Student: The target is an HTH luxR-type domain-containing protein from Actinomycetes: MTATNSPASRQRPASGWHSLTRAELRVARLVATGLTNRAVAERLVVSPHTVDTHLRRVYAKLSVHSRVQLVRHALQHETAED

The starting antibody Fv, numbered sequentially along its heavy (HC) and light (LC) chains, is: VH: QVQLQQSGPRLVRPSQTLSLTCAISGDSISNSAFSWNWIRQSPSRGLEWLGYTDYIGRWFNDYAVSVKSRITVNPDTSRNQFTLQLNSVTPEDTALYYCARDNLDIPIEYWGQGTLVTVSS VL: QSALTQPASVSGSPGQSITISCTGTSSDVERISYVSWYQQHPDKAPKVLLYYVSKRPSGVSSRFSGSKSGNTASLTISGLQAEDQADYHCSSAGPGFIDVFGGGTKLTVL

This is the structural model for those sequences.
């Protein structure tokens, strides 16, 4: 955990929802809408391999093991914002 | 063939709102493959990523903590453009402002021409 | 406020190789895997050279290469040429879905 001198410096650690990169976040958001990996790849105009790569990093960063757990995580963080 | 054309005032007084527009040609702002960013550059802080908008089933925005209370990035699909609004500016907001497009993996590939905005009385 | 540290300047002669470092905090080993490099000539917008440490977009010369070790990413320019004189910026994914930039390095070609 990084000690900070101000509220603006209090960044999330290297895990959890706010540790996702923008690419990982975009994949996670589309998975949370119910799209298959192939449908995500089609929407983002990337290969399914690229989606799998990002999704593996998402699973690791969120410490989740299933798509259902990922979806619950995404809904928790994004429904509160909407 | 993607081009980003910036417009907006170059002088803004303190406490006012800085408002810039980036018009997109050769691509659609609602293309889910890309996100649409504002970045600024000043001698004191170098390059600073400010915020973005993208369309992933709906519109999303995220903003740098340093400006989060003052910034808005809005897409305009009918004009195929996006805007930056930065409220309550101070001389520290004087910078060269760029709009930019990035994709899923490759970082920012296309940049607008840059707009030098001076904040002074 | 930059979490990525670069030397302020480096110099080299035509034909030499030079290396520019981009160092995160000691706890940021994973973030270093997302480093990108940009070249910026005076009065021009930055241009991406590398992403994911070492991958080159189409059209970028193989004289530009990247590597990482621990919490440091490095840009190496081999066969230095006069037109390589520019500012070089590293960036990486930051917390809160925000990219962060290093402070920049001015390369002088002597």
């Amino acid at each position: 955990m990084t000690a900070t001198n101000s509220p603006a410096s209090r960044q999330r650690p290297a895990s959890g929802w706010h540790s996702l990169t923008r690419a990982e976040l975009r994949v996670a958001r589309l998975v949370a809408t119910g799209l298959t990996n192939r449908a995500v790849a089609e929407r983002l105009v990337v290969s399914p391999h690229t989606v799998d790569t990002h999704l593996r990093r998402v699973y690791a960063k969120l410490s989740v093991h299933s798509r259902v757990q990922l979806v619950r995580h995404a809904l928790q963080h994004e429904t509160a914002e909407d | 063939q993607v081009q980003l054309q910036q417009s907006g005032p170059r002088l803004v007084r303190p406490s006012q709102t800085l408002s810039l527009t980036c018009a997109i040609s050769g691509d659609s702002i609602s293309n889910s493959a890309f996100s649409w960013n504002w970045i600024r550059q000043s001698p004191s802080r170098g390059l600073e990523w400010l915020g973005y908008t993208d369309y992933i089933g709906r519109w999303f925005n995220d903003y740098a903590v340093s400006v989060k209370s003052r910034i808005t990035v809005n897409p305009d699909t009918s004009r195929n453009q996006f805007t930056l609004q930065l409220n309550s500016v101070t001389p520290e907001d004087t910078a060269l402002y760029y709009c930019a497009r990035d994709n899923l993996d490759i970082p920012i590939e296309y940049w607008g021409q840059g707009t030098l905005v001076t904040v002074s009385s | 406020q930059s979490a990525l540290t670069q030397p302020a300047s480096v110099s080299g002669s035509p034909g030499q190789s030079i290396t520019i470092s981009c160092t995160g905090t000691s706890s940021d080993v994973e973030r270093i895997s997302y480093v990108s490099w940009y070249q910026q000539h005076p009065d021009k917008a930055p241009k991406v050279l590398l992403y994911y440490v070492s991958k080159r977009p189409s059209g970028v010369s193989s004289r530009f290469s990247g590597s990482k070790s621990g919490n440091t990413a490095s840009l190496t320019i081999s066969g230095l040429q006069a037109e390589d004189q520019a500012d070089y910026h590293c960036s990486s994914a930051g917390p809160g879905f925000i990219d962060v930039f290093g402070g920049g390095t001015k390369l002088t070609v002597l």

Tutor: Every structure and effect we discuss is predicted, and none is measured.

Student: I'm curious whether the first step, HC S32K/A33L, leaves the target bound more firmly than the start does.

Tutor: No, far less firmly, by prediction. HC S32 and A33 hydrogen-bond through their backbones to target R26 and rest against target R43 and L44, respectively. The variant cannot be placed reliably. Crowding is plausible, but neither mutation can be blamed alone.

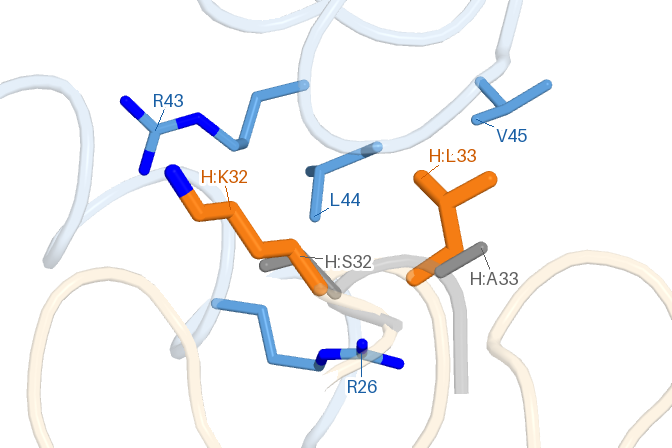
HC S32K/A33L overlaid on the earlier pose near target R26, R43 and L44, with old side chains gray, new ones orange and target residues blue. The close-ups each come from a single predicted structure, whose polar contacts are dashed; the description keeps to bonds found in a majority of the models.

Student: Does HC F60D sacrifice binding strength?

Tutor: Yes, much predicted strength is lost. HC F60 lies against target R29 and E78, and with aspartate no dependable binding arrangement emerges. Removing the ring and placing an acid near target E78 may both hurt.

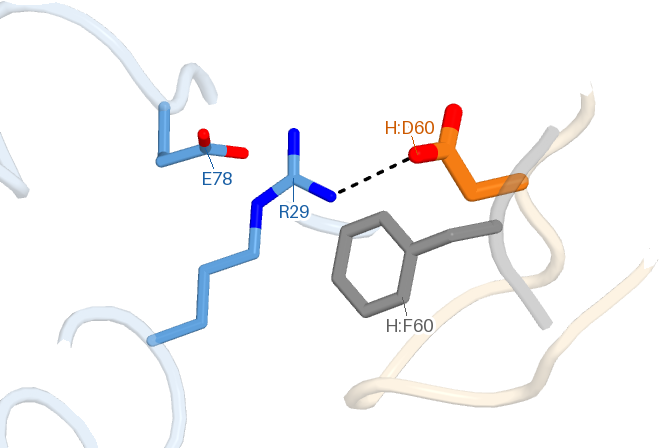
HC F60D beside target R29 and E78.

Student: Can LC R31Y be regarded as beneficial for engaging the target?

Tutor: Yes, it is predicted to be beneficial. The arginine has no lasting contact, whereas tyrosine rests on target R12 and hydrogen-bonds to the backbone of target P13. A neutral ring probably suits an arginine neighbor better than another positive charge does. This variant becomes the parent, the design that subsequent steps build on and are compared with.

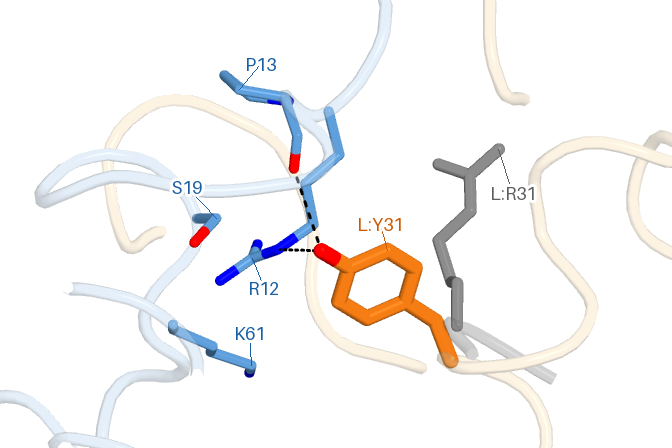
LC R31Y with target R12 and P13.

Student: Does LC Y34R leave the target bound more firmly than the parent does?

Tutor: Yes, more firmly in the model. The tyrosine touches target T21 and hydrogen-bonds to target E24 and R57, while arginine finds no steady partner here, so the contacts don't explain the gain. The parent now carries LC R31Y/Y34R.

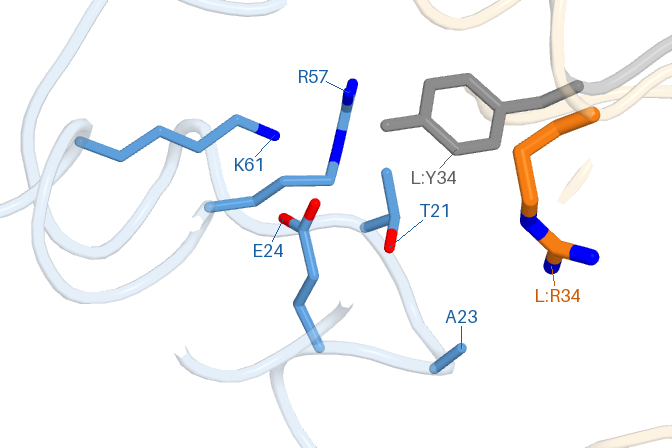
LC Y34R with target T21, E24 and R57.

Student: Does HC G57K/N103Y sacrifice strength?

Tutor: Yes, predicted strength falls sharply. HC K57 leans on target T33, which glycine only grazes, and HC 103 skims target R26 before and after. These small differences reveal neither the cause nor the mutation responsible.

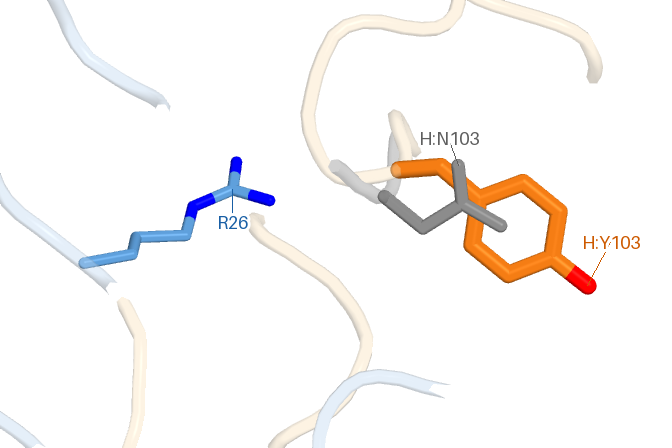
HC N103Y beside target R26.

Student: Can LC P95S be considered beneficial?

Tutor: No, it is predicted to be detrimental. Proline rests on target R10, while serine meets target S19 and makes a backbone hydrogen bond to target R12. LC D99 also gains a salt bridge to target R22. Proline's stiffening of CDR-L3 may be worth more than these additions.

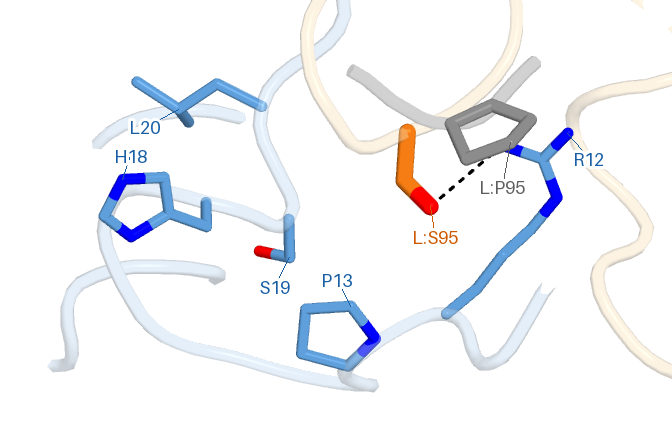
LC P95S near target R12 and S19, with the old binder overlaid on the new pose.

Student: I'd appreciate your insight on HC S35A. Is the target held more firmly?

Tutor: No, the expected hold is far weaker. Serine hydrogen-bonds to target R22, but alanine lacks the hydroxyl and scarcely reaches it. The backbone bond from HC A33 to target R26 also disappears.

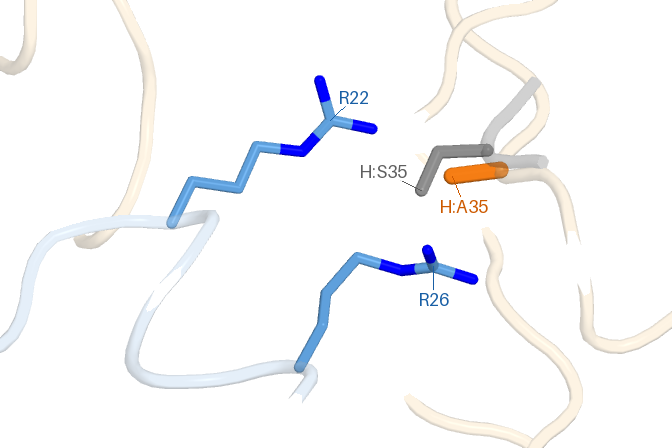
HC S35A with target R22 and R26.

Student: Does HC S35W give up binding strength?

Tutor: Yes, a great deal, as modelled. Tryptophan presses against target R22 and R26, but serine's hydrogen bond is gone, and HC A33 loses its contacts with target R26 and L44. Together with alanine, this suggests the position needs a small polar side chain.

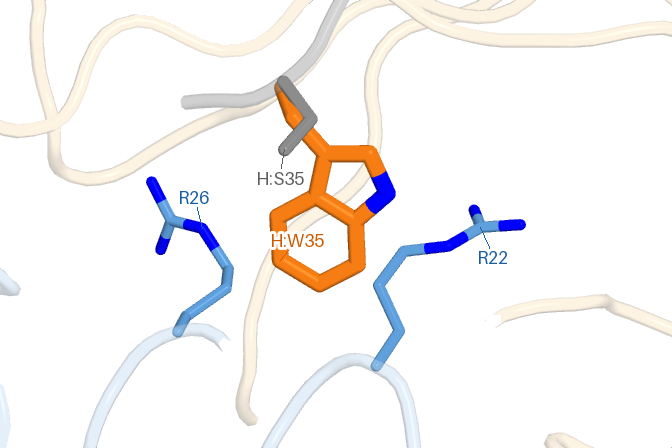
HC S35W with target R22 and R26.

Student: Is LC D28Y beneficial for engagement?

Tutor: No, it is computed to be strongly detrimental. A salt bridge to target R12 becomes simple packing, and LC E30 loses its bridge to target K61. New CDR-L3 contacts apparently cannot replace that charge pairing.

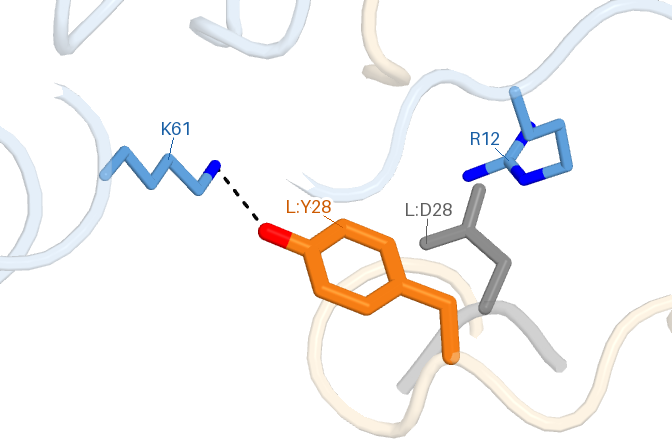
LC D28Y with target R12 and K61.

Student: I wonder whether HC R58M binds the target more firmly than the parent.

Tutor: No, far less firmly, by prediction. Arginine hydrogen-bonds to the backbone of target E78, which methionine's side chain cannot do in the same way. The binder shifts, and HC A33 loses its contacts with target R26 and L44, so the arginine may anchor the orientation.

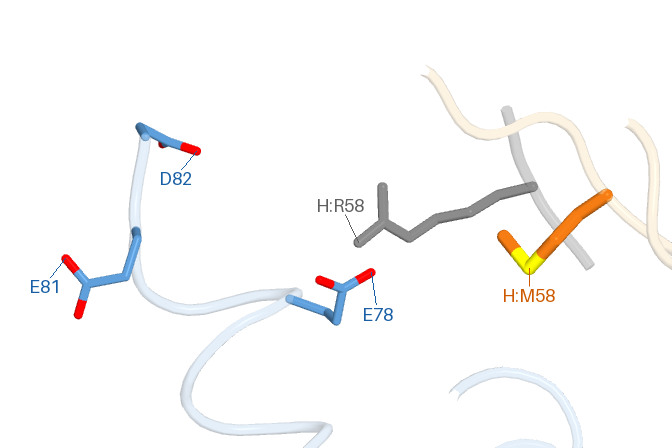
HC R58M near target E78, E81 and D82.

Student: Does HC D105S sacrifice strength?

Tutor: Yes, the predicted loss is large. Aspartate merely brushes target V46, and serine brushes target V45 and V46, which explains little. Negative charge might help at longer range against this arginine-rich target.

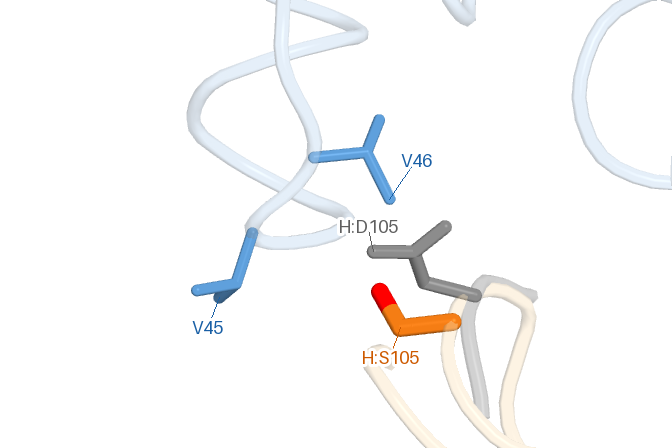
HC D105S beside target V45 and V46.

Student: Can HC N103P/LC R34F be regarded as beneficial?

Tutor: No, it is predicted to be very detrimental. HC 103 loses its faint touch on target R26, and LC 34 has no stable contact either way. Proline might distort CDR-H3, or the lost charge might matter, but this step cannot separate them.

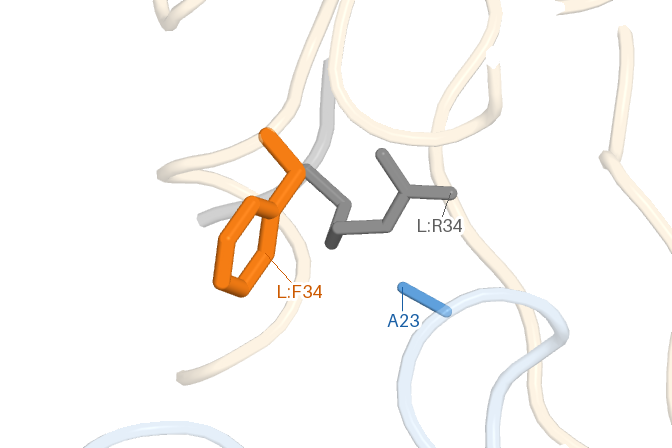
LC R34F near target A23.

Student: Would LC D28Y/R34V leave the target more firmly bound?

Tutor: No, far less firmly in the model. The salt bridge from LC D28 to target R12 goes, and neither new residue settles against the target. LC D28Y is already very costly alone, so valine's share is unclear.

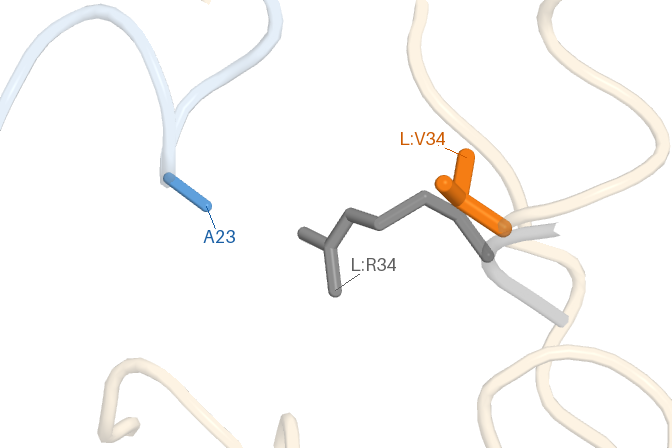
LC R34V near target A23.

Student: Does HC S32W cost binding strength?

Tutor: Yes, predicted strength drops. Tryptophan keeps serine's backbone bond to target R26 and its contact with target R43, and also reaches target L30. The added surface brings no benefit, for reasons the contacts don't show.

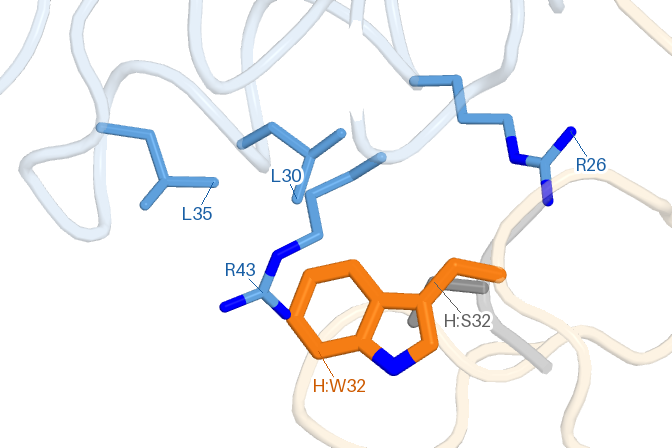
HC S32W with target R26, L30 and R43.

Student: Does HC A33I benefit engagement?

Tutor: No, the modelled effect is severely detrimental. The backbone bond to target R26 survives, but packing moves from target L44 to V45. HC Y52 loses its bond to target R29, HC L104 its contact with target V46, and LC E30 its bridge to target R57. The branched side chain probably overfills a tight space.

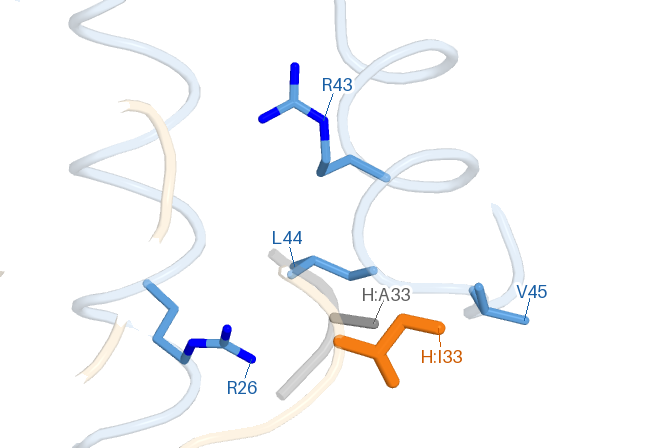
HC A33I with target R26, L44 and V45.

Student: I'm curious whether HC S32N gives a firmer hold than the parent.

Tutor: No, a much weaker one is predicted. Asparagine retains serine's contacts with target R26 and R43, leaving the loss unexplained. Size alone cannot account for it, since the larger tryptophan does less harm.

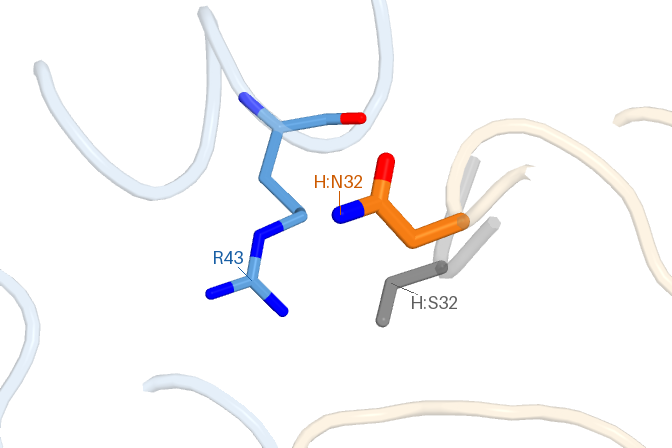
HC S32N beside target R43.

Student: Does HC N103T/LC E30D sacrifice strength?

Tutor: No, predicted strength improves, and both mutations join the parent. HC 103 goes from grazing target R26 to making a backbone hydrogen bond with it, and HC L104 gains contact with target V27. The shorter acid at LC 30 gives up salt bridges to target R57 and K61 but escapes the like charge of target E24. Better loop seating or less repulsion could be responsible, as neither mutation is tested alone.

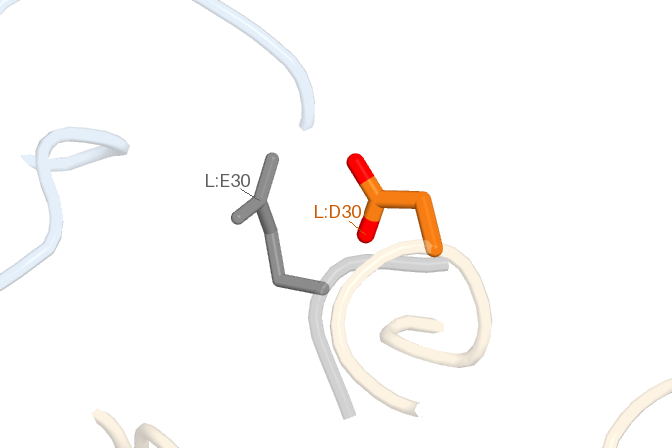
LC E30D, with the old binder overlaid on the new pose and no target residue near enough to draw.

Student: Can LC Y31F be regarded as beneficial?

Tutor: No, it is predicted to be about inconsequential, so the parent keeps tyrosine. Phenylalanine touches target R12 more lightly, yet fares similarly, suggesting the hydroxyl contributes little here.

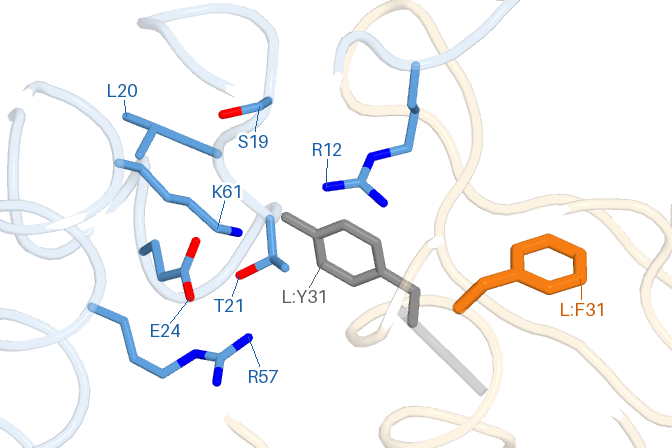
LC Y31F with target R12, S19 and K61.

Student: Which design ranks best overall?

Tutor: The one carrying HC N103T and LC E30D/R31Y/Y34R, predicted to bind far better than the start: VH: QVQLQQSGPRLVRPSQTLSLTCAISGDSISNSAFSWNWIRQSPSRGLEWLGYTDYIGRWFNDYAVSVKSRITVNPDTSRNQFTLQLNSVTPEDTALYYCARDTLDIPIEYWGQGTLVTVSS VL: QSALTQPASVSGSPGQSITISCTGTSSDVDYISRVSWYQQHPDKAPKVLLYYVSKRPSGVSSRFSGSKSGNTASLTISGLQAEDQADYHCSSAGPGFIDVFGGGTKLTVL

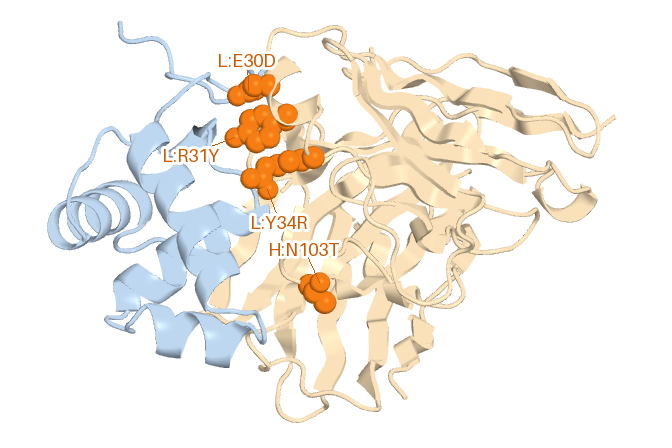
The final complex, with the target pale blue, the binder pale orange and side chains that differ from the start as orange spheres.

Student: What does this target want from a binder?

Tutor: The predictions favor acids, small polar groups and aromatic rings around its arginines. In the confidently modelled final interface, target R22 pairs with HC D102, hydrogen-bonds to HC N37 and lies against HC Y52. Target R26 pairs with HC D54 and bonds to the backbones of HC S32, A33 and T103. Target R29 meets HC D62 and F60, while target R12 meets LC D28 and a ring at LC 31, either tyrosine or phenylalanine.

Hydrophobic contact comes from HC L104 on target V27, L44 and V46, HC I56 on target L30, and LC F97 on target W17 and L25, although no step tests those binder positions. Arginine is favored over tyrosine at LC 34, and in the final model it pairs with target E24 despite sitting near target R57.

The predictions also favor keeping serine at HC 32 and 35, alanine at HC 33, and HC R58, HC D105 and LC P95. They argue against enlarging those small CDR-H1 residues, replacing the HC F60 ring with an acid, or trading the LC D28 salt bridge for extra packing.